# Shaping a minibinder against Endonuclease V

Our target is Endonuclease V from Myxococcia, or possibly one domain of it. The site offers a strand available for backbone pairing, a loop leading into that strand, and a neighboring helix.

Here is the target: MAITDVAYFDGAAFSSRVLAASWEAQFPAEVRVVLRTPAEPYVPGDFWRRELPSLLQVLEGDAPDVIVVDGYVWLDDAGRKGLGAHLHEALGFPVVGIAKTAFAGSAHARAVLRGGSVLPLYVTSVGLPLDEAADRVLAMHGPHRLPTLVSLADRAARSGVVQP

And here is our starting minibinder, 77 residues long: MARAEIKSFTHDPETGVVTARMRVHGGDPEEFMRSFKREAAKLLKSLPPEEREEARKVLNALLDALEFLREKARESR

Predicted structure:
Amino acid sequence: MAITDVAYFDGAAFSSRVLAASWEAQFPAEVRVVLRTPAEPYVPGDFWRRELPSLLQVLEGDAPDVIVVDGYVWLDDAGRKGLGAHLHEALGFPVVGIAKTAFAGSAHARAVLRGGSVLPLYVTSVGLPLDEAADRVLAMHGPHRLPTLVSLADRAARSGVVQP
Amino acid sequence: MARAEIKSFTHDPETGVVTARMRVHGGDPEEFMRSFKREAAKLLKSLPPEEREEARKVLNALLDALEFLREKARESR
Repeated sequence: MAITDVAYFDGAAFSSRVLAASWEAQFPAEVRVVLRTPAEPYVPGDFWRRELPSLLQVLEGDAPDVIVVDGYVWLDDAGRKGLGAHLHEALGFPVVGIAKTAFAGSAHARAVLRGGSVLPLYVTSVGLPLDEAADRVLAMHGPHRLPTLVSLADRAARSGVVQP
Repeated sequence: MARAEIKSFTHDPETGVVTARMRVHGGDPEEFMRSFKREAAKLLKSLPPEEREEARKVLNALLDALEFLREKARESR
């Protein structure tokens, strides 16, 4: 499985991809990072247009059984496509989206509570049944709201561009 | 032997894209850190000086990923 993230800073795009042998893995098998200077242009109204090229690039040559993205596969009850749905159209692999904030029209999303947190994660999917995707996200390693390897992908993408 | 290995590093002059890929073996974060730092220093010395700034950015991202894993391993004890 491939867990991905993208960050933007100083006109650069920094993307990460973590390969894991299982949903429950504590350690990655592999980490890839891609720096692009300059970043893809921002396209008003369609955030996925900026992120999708960076994700395709960091996933180049991979054939994972599932891709995990930060955000939504489906944006509303009408099935408006998010980043994850566009990624699935491009690559043909199952995609699971993990979002930290609720989005209006969340009939396609499943709330998951992890690590004793009262703030759920919101799971969406394509190419994998939603109930299975939610159960898998619940089973991911770690005692916190965010799974260990999701936080790893975030740390890798942000640390090359944003430093405290 | 080292348990975090740089498996590929590329700088594409046409696109300006820099890619680094690290393989991780076993579960000892201190060995990850030592092996990675050794390989990263060797890689930087092998690069033309003009490529080193961008290379450091991607290598620092991988190093921070390993530091995160070390932090989480210590928390689990």

None of these binders has been made or tested, so every structure and outcome is computed rather than measured.

At the start, the binder's second strand forms backbone hydrogen bonds with target A29, V31, V33 and L35. Its first helix meets target F27 in the loop, and its second helix lies across target V33, L152 and R155. Each candidate is built from the best design so far, the incumbent, and compared with it. Residues belong to the binder unless I assign them to the target.

## R21Y/R23I

The binder bearing R21Y/R23I is predicted to stick to the target far worse than the incumbent. In the starting design, these second-strand arginines form salt bridges with target E30. Tyrosine and isoleucine still touch that glutamate but cannot balance its charge, a plausible reason for the drop. F32 also loses contact with target F27. We keep the starting design.

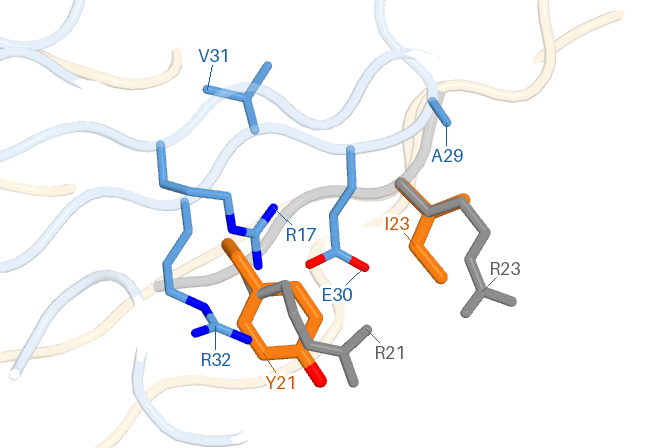
R21Y/R23I near target E30 and R32, with old side chains in gray, new ones in orange and target residues in blue. Each close-up shows one of several predicted models, with close polar atoms joined by dashes; the discussion ignores those that don't recur across predictions.

## G16Y/S76A

It seems from the prediction that the G16Y/S76A variant binds much less strongly than the incumbent, so we drop it. On the second strand, Y16 gains a backbone hydrogen bond with target L35, while position 76, ending the second helix, only grazes target Q26 either way. Elsewhere, V58 and A61 lose target F14, and F32 loses target F27. Perhaps the binder shifts, though we cannot blame either substitution alone.

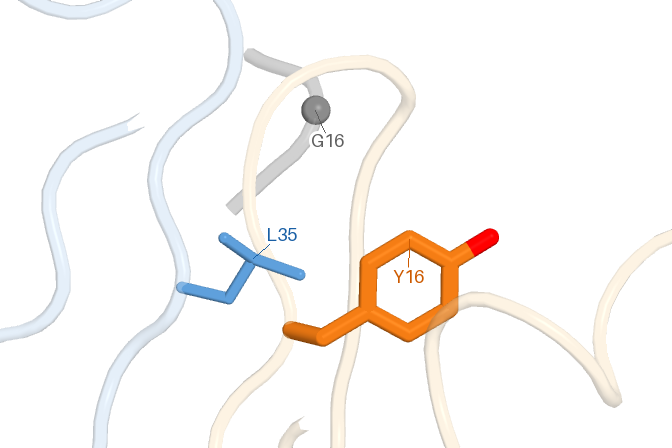
G16Y beside target L35, with the old binder superimposed on the new pose.

## R21T

Here's what R21T does to this binder: it raises predicted affinity. R21 pairs with target E30, but also sits near the positive charge of target R32. Threonine is short, neutral and comfortable in a strand, and it hydrogen-bonds to that arginine. Meanwhile K7, on the first strand, picks up a salt bridge with target E30. The likely benefit is less repulsion while the glutamate still has a partner. This is our new incumbent.

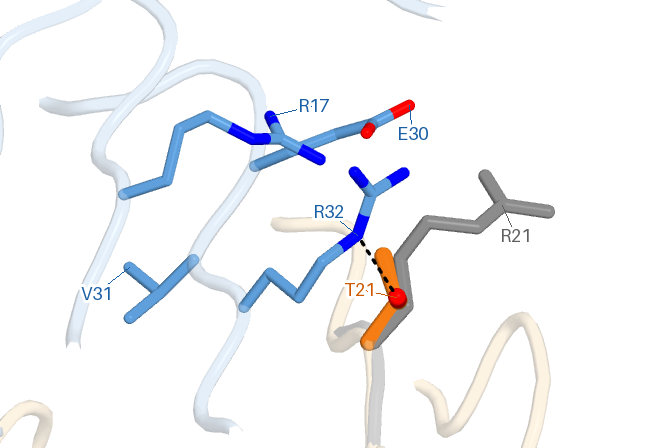
R21T among target R17, E30, V31 and R32.

## V18A/F32W

Following V18A/F32W, the target is expected to be bound better than by the incumbent. On the second strand, alanine keeps valine's backbone hydrogen bond with target L35. On the first helix, tryptophan rests against target F27, as phenylalanine does. V24 and R23 gain packing against target A29 and E30, respectively, while L69 loses target F27 and E75 loses its hydrogen bond to target H144. A broader aromatic ring may suit the loop, but we cannot divide the credit. Both substitutions join R21T in the incumbent.

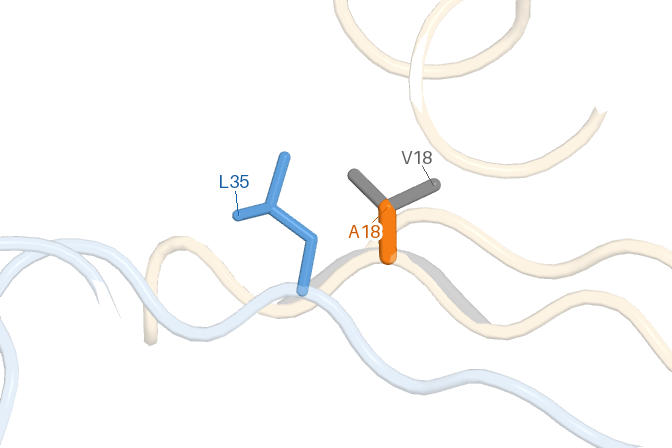
V18A beside target L35.

## G27E/L69Q

With mutant G27E/L69Q, predicted target binding is roughly preserved. In a binder loop, E27 leans on target F27, which glycine only brushes. On the second helix, Q69 trades leucine's contact with target L152 for a hydrogen bond to the backbone of target Q26. P29 also loses target F27. Gains and losses may cancel, and the incumbent stays.

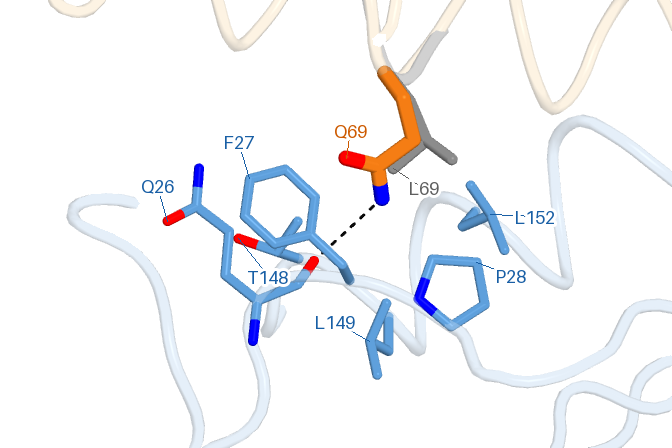
L69Q with target Q26, F27, P28 and L152.

## M22I/L69Q

The binder bearing M22I/L69Q is modelled to stick about as well as the incumbent. On the second strand, isoleucine retains methionine's backbone bond and packing with target V31, so either hydrophobic side chain seems to fit. Q69 again reaches the backbone of target Q26, this time keeping target L152, and W32 gains target P28. Neither substitution is carried forward.

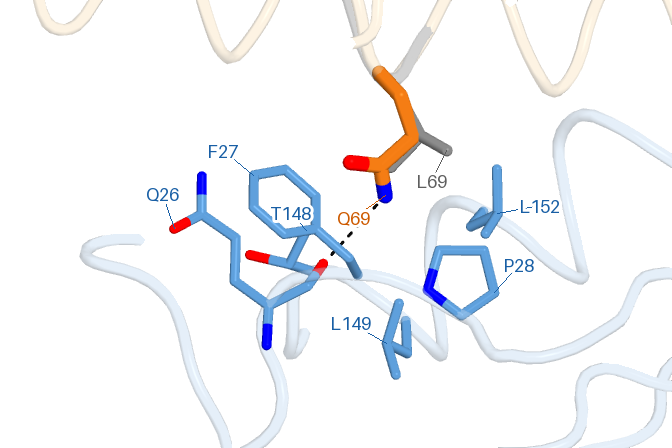
L69Q near target Q26, P28, T148 and L152.

## A61G

The A61G variant seems, in the model, to bind about as strongly as the incumbent. Removing this methyl group from the second helix loosens contact with target V33, but K57 now meets target F14 and A65 meets target L152. Those contacts may compensate. We keep alanine.

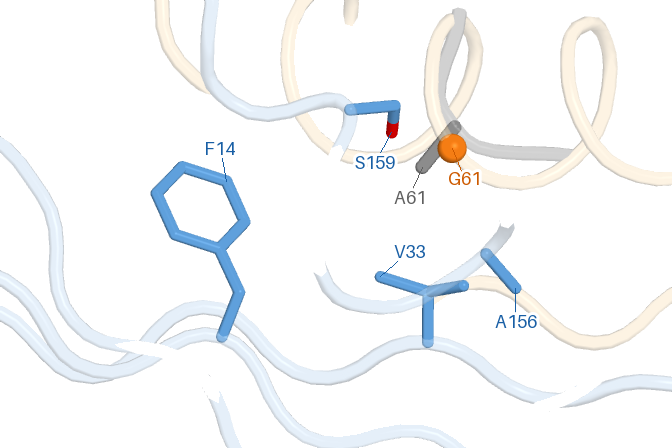
A61G among target F14, V33, A156 and S159.

## D64E/A65F

Here's what D64E/A65F does: it sharply lowers predicted affinity. On the second helix, A65 only skims target L152 and A156, whereas phenylalanine presses against them and against target P28 and V31. E64 keeps aspartate's contact with target S159 and forms a salt bridge with target R155, but E71 loses its own bridge to that arginine. The ring may crowd a tight space, although this candidate does not separate bulk from the changed charge pairing. We discard both substitutions.

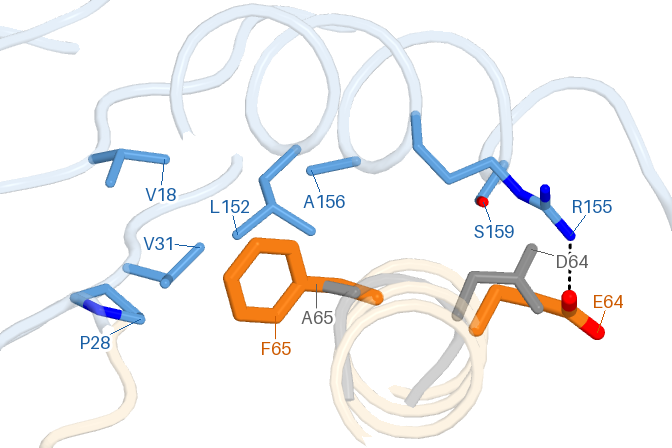
D64E/A65F with target P28, V31, L152, R155, A156 and S159.

## V17I

Following V17I, we expect the target to be bound about as well as by the incumbent. Isoleucine, another branched residue suited to a strand, keeps valine's contact with target Q57 and also reaches target R36. The extra reach brings no clear advantage, so valine stays.

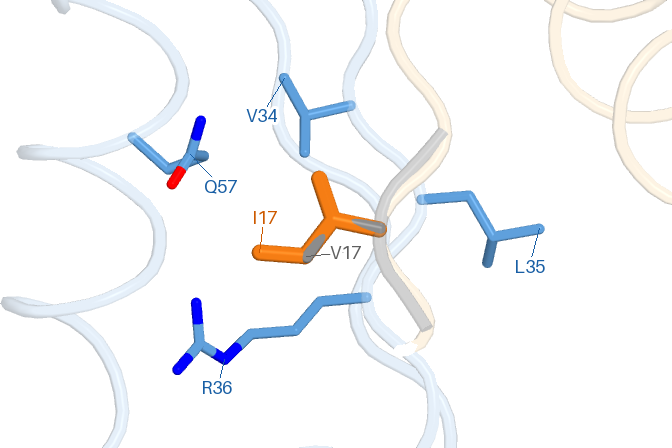
V17I near target V34, L35, R36 and Q57.

## G27E

With G27E alone, computed binding is essentially preserved. The loop again goes from a glancing touch to packing against target F27. The glutamate gains no salt bridge, which may be why it adds little. The incumbent holds.

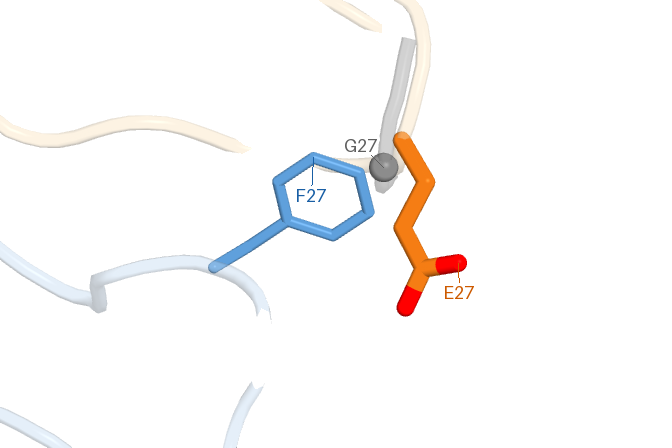
G27E beside target F27.

## F68D

The binder bearing F68D is predicted to hold the target about as well as the incumbent does. From the second helix, F68 covers target S151, L152 and R155. Aspartate retains only the arginine, but forms a salt bridge with it, while A65 picks up target L152. Charge pairing apparently can stand in for aromatic packing here. We stay with phenylalanine.

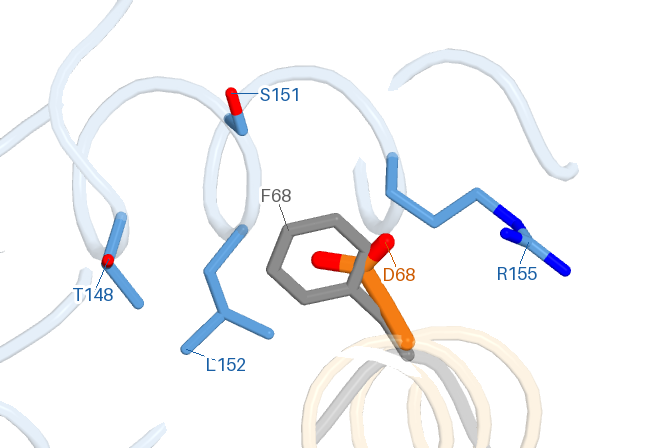
F68D facing target T148, S151, L152 and R155.

## G27E/A65G

It seems that the G27E/A65G variant has about the incumbent's predicted binding strength. E27 makes its familiar contact with target F27, and K57 gains target F14. Glycine at 65, like alanine, hardly meets the target helix, so there is probably little packing to lose. Neither substitution is kept.

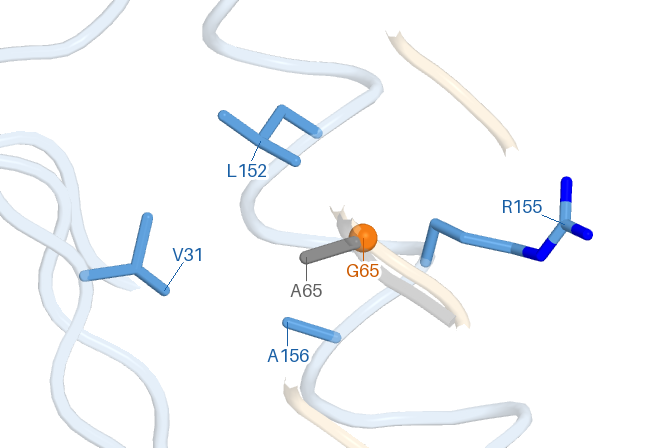
A65G near target V31, L152, R155 and A156.

## A61G/D64A

And here's what A61G/D64A does: it leaves modelled affinity about unchanged. G61 again eases off target V33, while position 64 switches from target S159 to target R155. K57, N60 and L62 gain target F14, G160 and R32, respectively. The second helix appears to accommodate smaller side chains by redistributing its contacts. The incumbent remains.

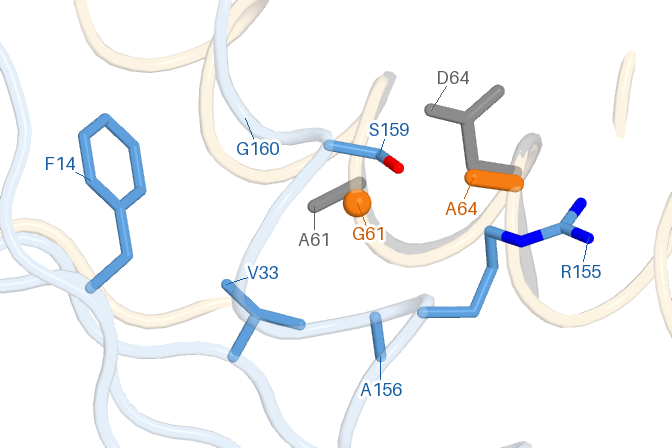
A61G/D64A with target F14, V33, R155, S159 and G160.

## A65G/L69Q

Following A65G/L69Q, the target is predicted to be bound about as well as by the incumbent. Position 65 remains only lightly engaged. Q69 gives up leucine's packing with target P28 and L152 and hydrogen-bonds to the backbone of target Q26, while W32 picks up target P28. It looks like an even exchange, and we adopt neither substitution.

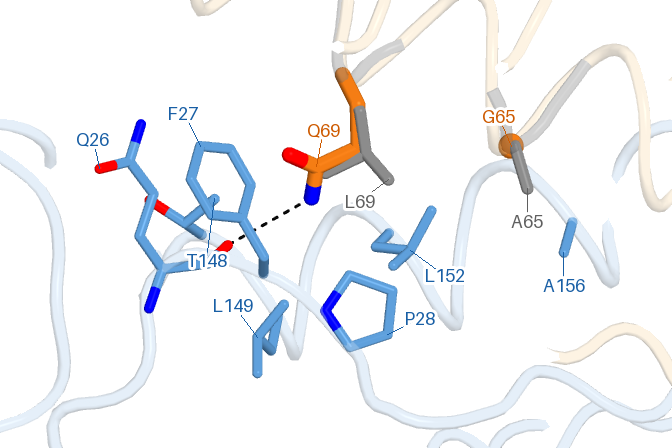
A65G/L69Q near target Q26, P28, L152 and A156.

## K57L

With mutant K57L, expected target binding is more or less preserved. On the second helix, leucine keeps lysine's contact with target L35 and adds target F14. A hydrophobic side chain suits those neighbors, and the contacts do not explain the lack of gain. Lysine stays.

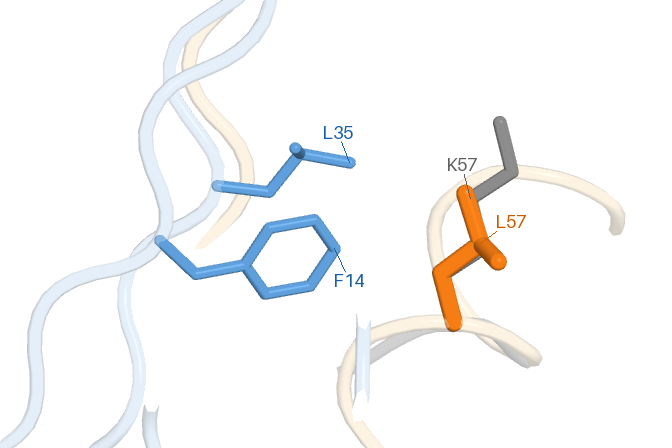
K57L beside target F14 and L35.

## V18A/R21T/F32W, and what the target wants

The best design overall carries V18A/R21T/F32W. It is predicted to bind far better than the start, and its interface is modelled with confidence.

Here is its sequence: MARAEIKSFTHDPETGVATATMRVHGGDPEEWMRSFKREAAKLLKSLPPEEREEARKVLNALLDALEFLREKARESR

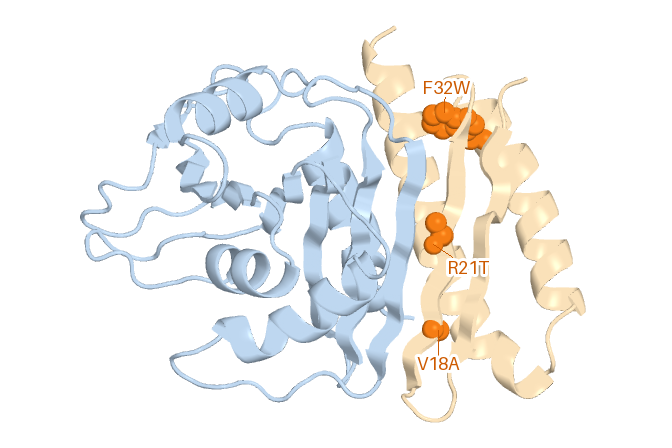
The whole final complex, with the target in pale blue, the binder in pale orange and the V18A/R21T/F32W side chains as orange spheres.

So what do the predictions favor? They favor a binder strand whose backbone, at positions 16, 18, 20, 22 and 24, pairs with the target strand from A29 to T37. Position 21 does best with a small, neutral hydrogen-bonding side chain facing target R32, while a positive residue such as K7 partners target E30. They also favor tryptophan at 32 against target F27 together with alanine at 18, a benefit seen only for the pair.

Along the second helix, hydrophobic V58 and L62 cover target V33 and its neighbors, and E71 pairs with target R155. There is latitude nearby: 68 can be aromatic or acidic, 69 can be leucine or glutamine, and 61 and 65 can be alanine or glycine.

The warnings all come from paired substitutions, so they are tentative. The predictions favor designs that avoid leaving target E30 without a positive partner and avoid bulky aromatics at 16 and 65, even when those offer new contacts.